Mutational series of a minibinder against diadenosine tetraphosphate hydrolase

The target was diadenosine tetraphosphate hydrolase from Kiloniella.

Target sequence: MAFALHERLKADTVTITELEHCRVLLMNDSQYPWLILVPRYNDLRDLHDLSEDLFAPVMEEIRYVSEVLTKECDAFKINVAALGNMVPQLHIHIIARFEDDAAWPGPVWGVKEPRPYAIDDLKAIKSKLGTAIEGGCKSPE

Starting binder sequence: GKEIKKLQTQYYPDPSRGNTKANTFTYFAEDENDDEEVVLQLTFYFDKDKGTYSLVIAIEGEKPVTRPISKEAFERARKLIPPRRYI

Predicted complex (target, then binder):
């Protein structure tokens, strides 16, 4: 069967780009730069459902996106979470956090109502993060 | 065509616009490449300090337009927004 994004994820996000293994979504909540990675494989509920051959590559994509988000948003910290009981499809939250953000120092869940991006702001952040993730951070090692 | 494929709704206080509350309806269409794009956003505002109700109409590629509305229109919009969901 073809991969399909869970309807609740689709309803609350916009697609930023695709990585080799994960679709990268942006939560439509302007209070936090909030990405969600969804591995494009069927029948995954939790991280341990990833096969040995997929676990390391997916974790590397989480690491990579965390690094890009930190740089692009000048984040104080990144929160990474696989929380989400209402959506059984495996999805990983990657959230830029700031000491003055709306939920600090707690997790972002249940603190404030989501606040949408205005049209131009949504286009701008989608383009900025999409370009950064697709182009990669050119860094000599 | 501009066929609407998805609607996202939010109700929130908007401190960036003073002491206001907002009901927002964000409409998405698919372009010819099946990419989701925002084509229309309607925001029903209540400004508590002024006691006024307004509607901001934002169409992709155009300058937003603000119109006065009634309290009843604001409350009707609020009723169309389902309880929030956590993902």
């Amino acid at each position: 069967m073809a991969f399909a994004l869970h309807e609740r994820l689709k309803a609350d996000t916009v697609t930023i780009t695709e990585l080799e293994h994960c679709r990268v979504l942006l939560m439509n909540d302007s209070q936090y730069p909030w990405l969600i990675l969804v591995p494009r494989y069927n029948d995954l509920r939790d991280l341990h459902d990833l096969s040995e051959d997929l676990f390391a590559p997916v974790m590397e994509e989480i690491r990579y996106v965390s690094e890009v988000l930190t740089k692009e948003c000048d984040a104080f910290k990144i929160n990474v979470a696989a929380l989400g009981n209402m959506v059984p499809q495996l999805h990983i939250h990657i959230i830029a956090r700031f000491e003055d953000d709306a939920a600090w120092p707690g997790p972002v869940w249940g603190v404030k109502e989501p606040r949408p991006y205005a049209i131009d702001d949504l286009k701008a952040i989608k383009s900025k993060l999409g370009t950064a993730i697709e182009g990669g951070c050119k860094s000599p090692e | 065509g501009k066929e609407i494929k998805k609607l996202q709704t939010q109700y929130y206080p908007d401190p960036s616009r003073g002491n206001t509350k907002a009901n927002t309806f964000t409409y998405f269409a698919e372009d010819e490449n099946d990419d989701e794009e925002v084509v229309l956003q309607l925001t029903f505002y209540f400004d508590k300090d002024k006691g006024t109700y307004s509607l901001v109409i934002a169409i992709e590629g155009e300058k937003p337009v603000t119109r006065p509305i009634s309290k009843e229109a604001f409350e009707r919009a609020r009723k169309l927004i389902p309880p929030r969901r956590y993902i």

All structures were modeled, and every statement about binding is a prediction drawn from those models, not a measurement.

The first mutant, Tyr86Pro, replaced a tyrosine in the binder's C-terminal loop that lay against target Gly110. Computed binding went up, and this became the working design. Pro86 only grazed target Arg8 and Met86, but binder Arg85 gained a backbone hydrogen bond to target Arg8, while binder Ile87 lost one to target Trp109. Proline restricts the backbone and may have steered the tail toward Arg8.

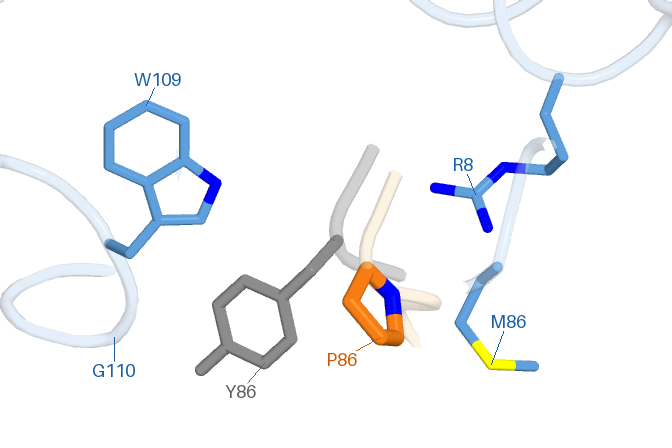
Tyr86Pro, with the old side chain in gray, the new one in orange, and target Arg8, Met86, Trp109 and Gly110 in blue. These views use one predicted model apiece and draw its polar contacts as dashes; only those that persist from model to model count as bonds in the text.

Glu36Gln/Ile87Val changed a third-strand glutamate hydrogen bonded to target Thr15 and Lys126, and the terminal isoleucine, which nestled among target Arg8, Met27, Val87 and His93. Predicted affinity was far lower, and neither mutation was kept. The binder could not be placed reliably, so no contacts showed whether the lost charge or the shorter side chain mattered more.

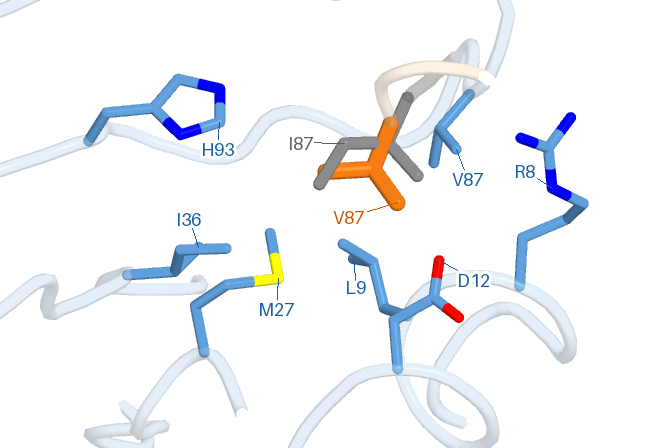
Ile87Val, with target residues including Arg8, Met27, Val87 and His93.

Tyr11Leu altered a first-strand residue in marginal contact with target Glu113. The mutant underperformed badly in silico and was dropped. Modeling gave no dependable complex, and so faint an original contact did not explain the loss.

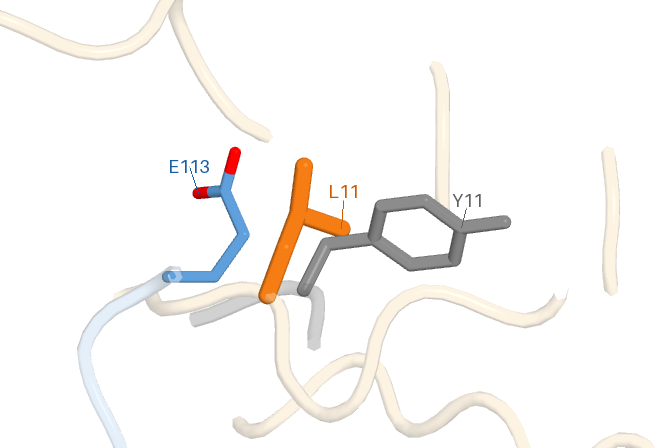
Tyr11Leu beside target Glu113.

Tyr11Arg put a positive charge in place of the same tyrosine near target Glu113. It was predicted to bind far more weakly than the working design and was set aside, again with an uncertain placement. Since neither an aliphatic nor a basic residue served, the tyrosine may have supported the binder's own fold.

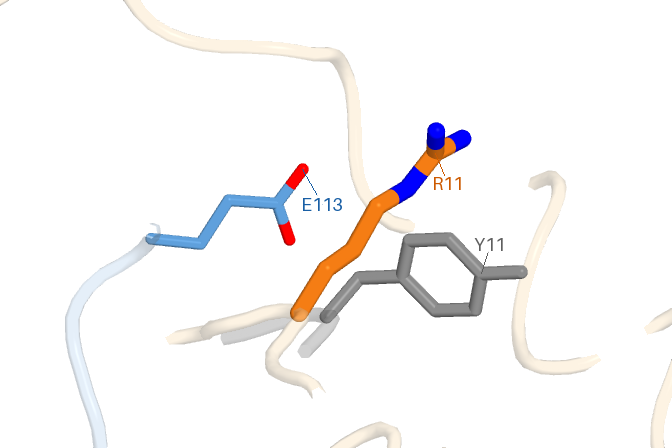
Tyr11Arg beside target Glu113.

Gln10His replaced a first-strand glutamine that hydrogen bonded to the backbone of target Asn28 and touched target Pro116. Computed binding rose sharply, and the mutation was carried forward. His10 kept the hydrogen bond and rested against target Asn28, Pro114 and Pro116. Its flat ring probably fitted the prolines better while still offering a polar group.

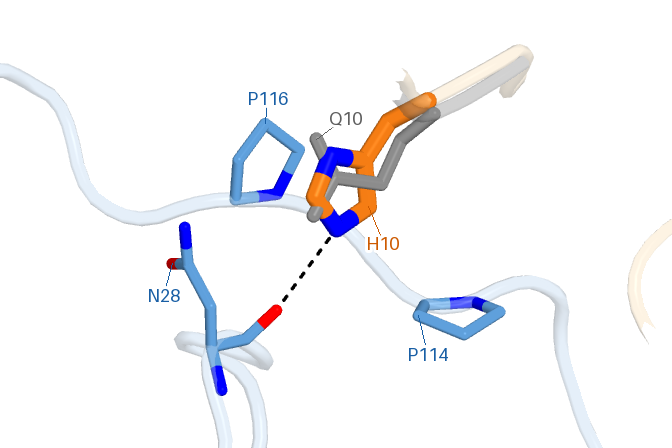
Gln10His with target Asn28, Pro114 and Pro116.

Val38Lys changed a third-strand valine that met Ile119, Leu122 and Lys123 on a target helix. Predicted affinity was lower, so valine stayed. Lys38 found no lasting partner, and binder Glu36 lost its hydrogen bonds, although binder Val39 and Glu60 now reached target Ile119. A long cation likely suited this largely hydrophobic patch poorly.

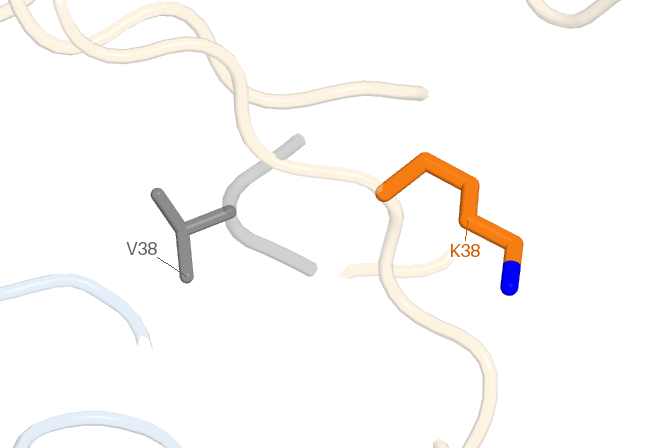
Val38Lys, with the earlier binder superimposed on the new pose and no target residue near enough to draw.

Phe28Leu/Glu37Tyr altered a second-strand phenylalanine lying against target Val14 and Leu122, and a third-strand glutamate that skimmed target Lys126. Computed binding was essentially unchanged, and the pair was not adopted. Leu28 only brushed target Val14, and Tyr37 had no stable contact. Binder Glu36 gained contact with Val14, perhaps offsetting the lost ring.

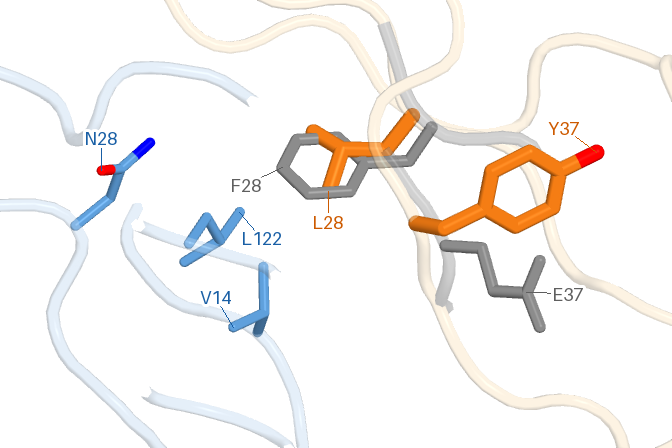
Phe28Leu/Glu37Tyr with target Val14, Asn28 and Leu122.

Gln41Glu replaced a third-strand amide hydrogen bonded to the backbone of target Tyr117 and Ile119. The mutant was expected to be a weaker binder and was discarded. Glu41 kept the bond to Ile119 and touched target Ala118, but lost the bond to Tyr117, plausibly because a carboxylate cannot donate a hydrogen to a backbone carbonyl.

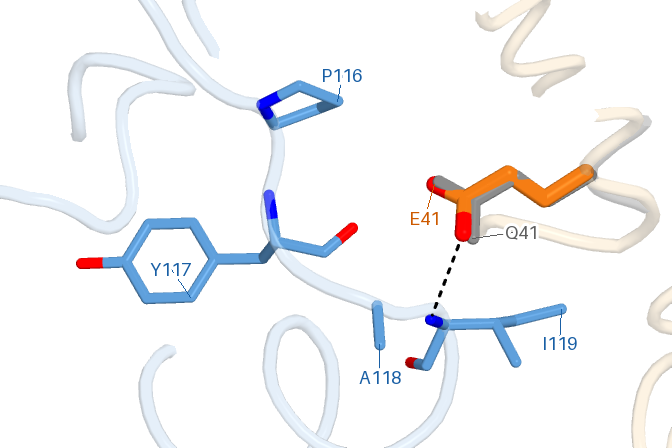
Gln41Glu with target Pro116, Tyr117, Ala118 and Ile119.

Asp35Glu lengthened a third-strand acid that scarcely reached target Lys126. Predicted affinity held level, and the working design stood. Glu35 made no persistent contact, consistent with a peripheral position.

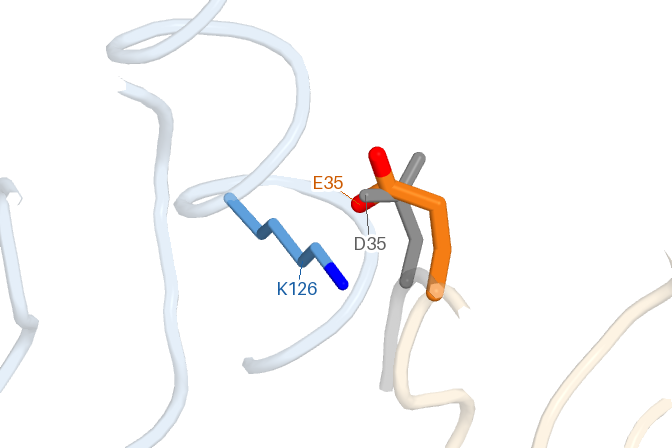
Asp35Glu near target Lys126.

Val38Ala/Arg84His changed the valine facing target Ile119, Leu122 and Lys123, and a loop arginine that formed a salt bridge with target Asp12 and touched target Pro114. The mutant outperformed the working design in silico and replaced it. Ala38 retained only Ile119 and His84 only Pro114, while binder Glu37 gained a salt bridge to target Lys126. Alanine may have let the strand settle closer to the target helix, but neither mutation was tested alone.

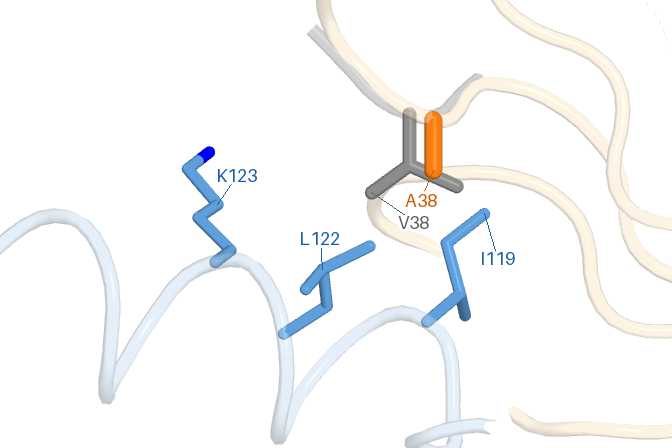
Val38Ala with target Ile119, Leu122 and Lys123.

Val39Leu/Ile87Ala altered a third-strand valine at the fringe of target Ile119, and the terminal isoleucine, then seated against target Arg8, Asp12, Met27 and Val87. Computed binding went down, and both mutations were left out. Leu39 remained marginal, Ala87 made only glancing contacts around its pocket, and the salt bridge from binder Glu37 disappeared. An underfilled pocket was one plausible cause.

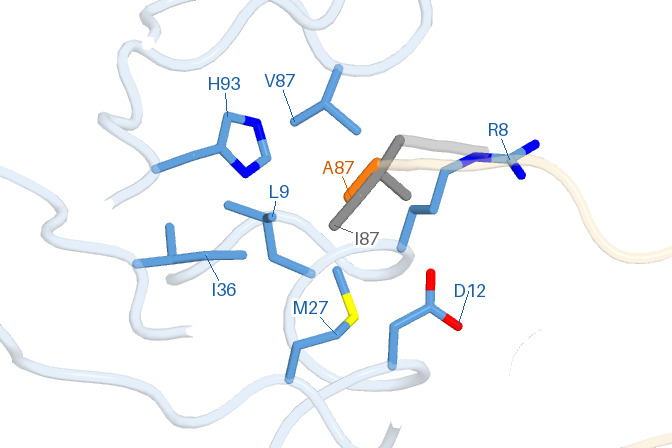
Ile87Ala, with target residues including Arg8, Asp12, Met27 and Val87.

Asp34Gly removed a third-strand side chain with no consistent target partner. The mutant performed about as well as the working design in silico and was not retained. Gly34 likewise stayed clear of the target, and a new backbone hydrogen bond between binder Ile87 and target His91 brought no evident benefit.

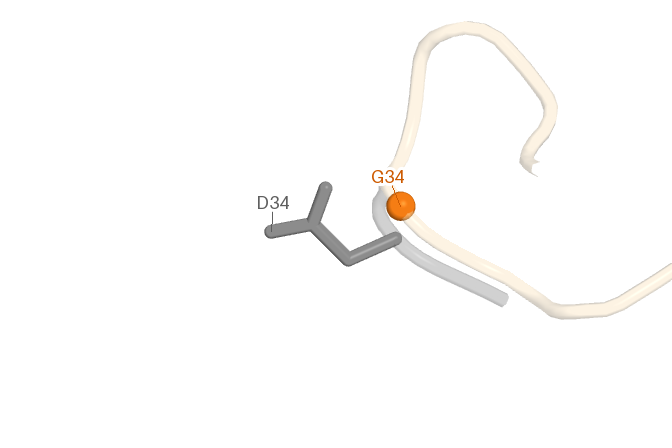
Asp34Gly, with no target residue near enough to draw.

Val39Leu alone revisited the valine bordering target Ile119. Predicted affinity was about the same, and valine was kept. Leu39 still only grazed Ile119, and the salt bridge between binder Glu37 and target Lys126 was again absent. That bridge therefore seemed dispensable, and Ile87Ala was the likely source of the loss in Val39Leu/Ile87Ala.

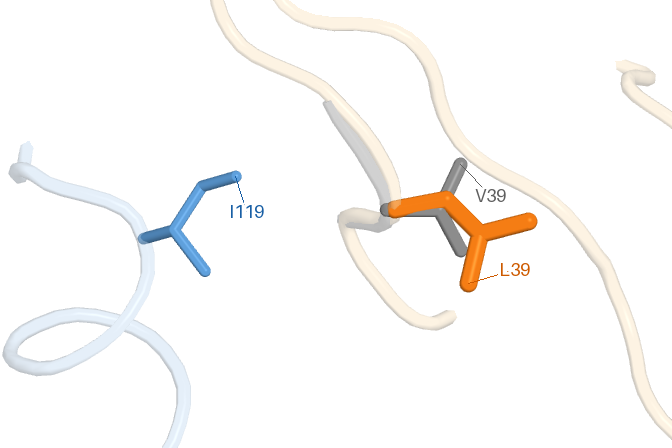
Val39Leu beside target Ile119.

Asp35Asn/Ala38Ile changed the aspartate near target Lys126 and the alanine against target Ile119. The mutant was predicted to bind much more weakly and was rejected. Asn35 stayed peripheral, Ile38 touched target Ile119 and Leu122, and binder Glu37 lost its salt bridge. Extra bulk at position 38 may have held the strand away from the helix, although the lost charge at position 35 could also have contributed.

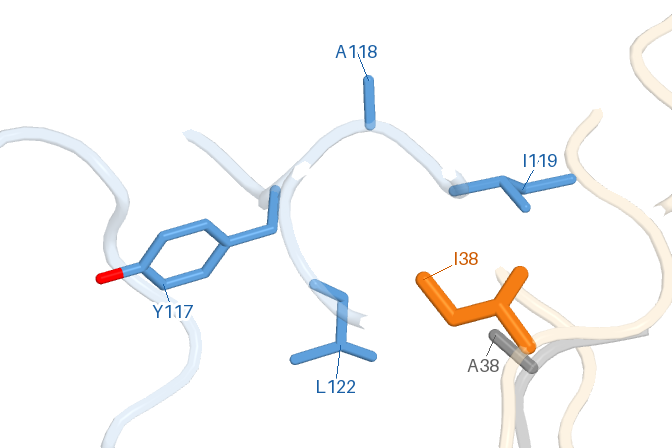
Ala38Ile with target Tyr117, Ala118, Ile119 and Leu122.

Gln8Arg/Asp35Phe replaced the same peripheral aspartate and a first-strand glutamine that hydrogen bonded to target Asn28 and the backbone of target Ala11 and Thr13. Computed binding fell steeply, and the working design was retained. Binder Arg8 bonded to the backbone of target Lys10 and Thr13, which binder Lys6 no longer held, and binder His10 lost its bond to target Asn28. Phe35 met target Thr15 and Thr17, and binder Glu30 and Asp34 formed salt bridges with target Lys10. The longer arginine may have shifted the strand out of register, though its effect was not isolated.

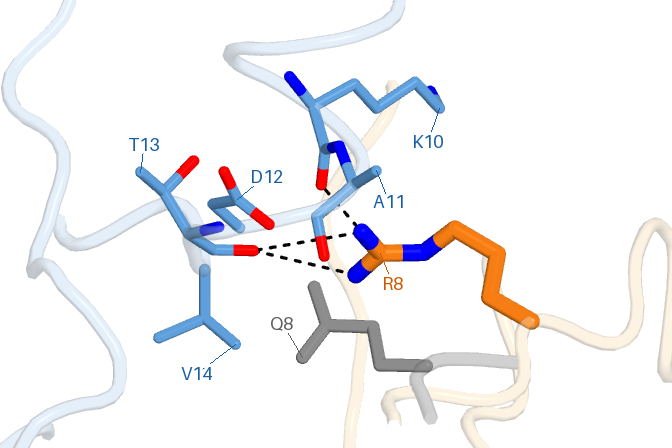
Gln8Arg, with the earlier binder superimposed on the new pose, beside target Lys10, Ala11, Asp12, Thr13 and Val14.

Lys6Leu/Ala58Leu changed the first-strand lysine bonded to the backbone of target Lys10 and Thr13, and a fourth-strand alanine just within reach of target Ile119. Expected to be a far weaker binder, the mutant was not kept. Leu58 rested on Ile119, but Leu6 had no regular contact, and binder Gln8 lost its bond to target Ala11. Loss of the lysine's hydrogen bonds, crowding at position 58, or both could account for the result.

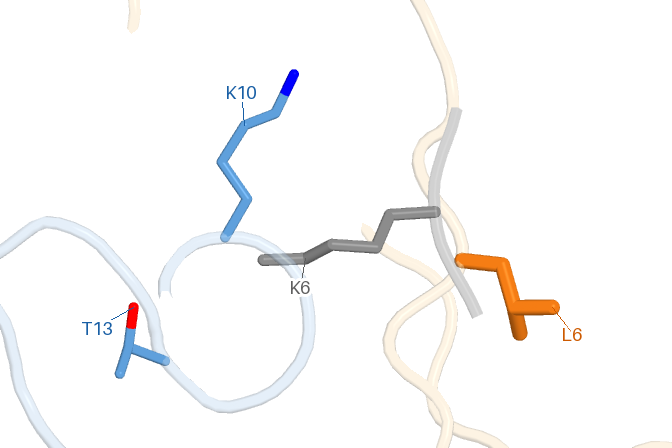
Lys6Leu with target Lys10 and Thr13.

Tyr12Met/Pro86Tyr replaced a first-strand tyrosine lying along target Arg115 and Pro116, and the proline whose backbone now hydrogen bonded to target Arg8. Predicted affinity was lower, and the pair was declined. Met12 kept the same partners, while Tyr86 turned to target Trp109 and Gly110, bonding to the latter's backbone. This agreed with the earlier preference for proline, but left the effect of methionine unresolved.

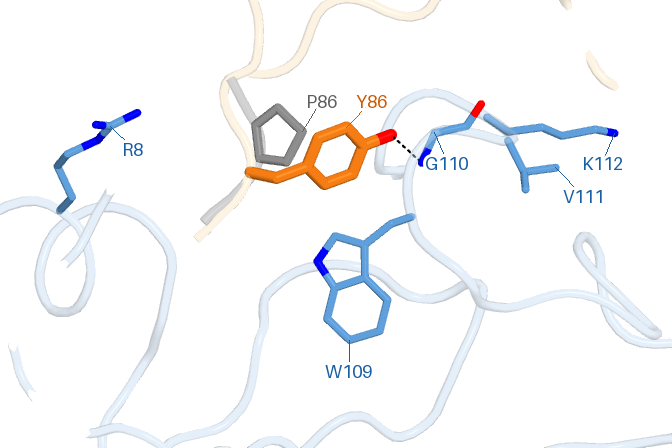
Pro86Tyr, with target residues including Arg8, Trp109 and Gly110.

The best design overall carried Gln10His/Val38Ala/Arg84His/Tyr86Pro. It had a confidently modeled interface and was predicted to bind far more tightly than the starting binder.

Final binder sequence: GKEIKKLQTHYYPDPSRGNTKANTFTYFAEDENDDEEAVLQLTFYFDKDKGTYSLVIAIEGEKPVTRPISKEAFERARKLIPPHRPI

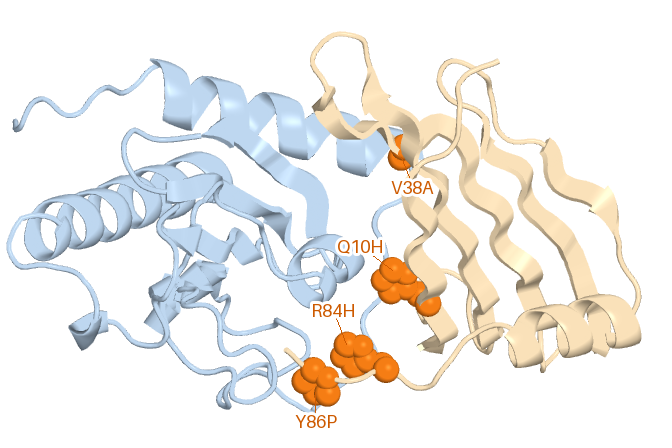
The final complex, with the target in pale blue, the binder in pale orange, and side chains that differ from the start as orange spheres.

For this target, the predictions favored a first strand that offered hydrogen bonds to exposed backbone: binder Lys6 to target Lys10 and Thr13, binder Gln8 to target Ala11 and Thr13, and binder His10 to target Asn28. His10 gave the largest computed gain, and with binder Tyr12 it covered the target loop from Pro114 to Pro116. Binder position 41 favored an amide over an acid. Position 38 appeared to suit a small nonpolar residue facing target Ile119, although alanine was tested only together with His84. In the tail, the models preferred proline at 86 and a full-sized hydrophobic residue, isoleucine, at 87 against target Met27 and Val87.

The predictions disfavored replacing binder Tyr11, placing lysine at 38 or shrinking Ile87. Paired mutations also cautioned, less conclusively, against disturbing binder Lys6 or Gln8 and against adding bulk at 38. Single mutations at the peripheral binder positions 34, 35 and 39 left computed binding about where it was.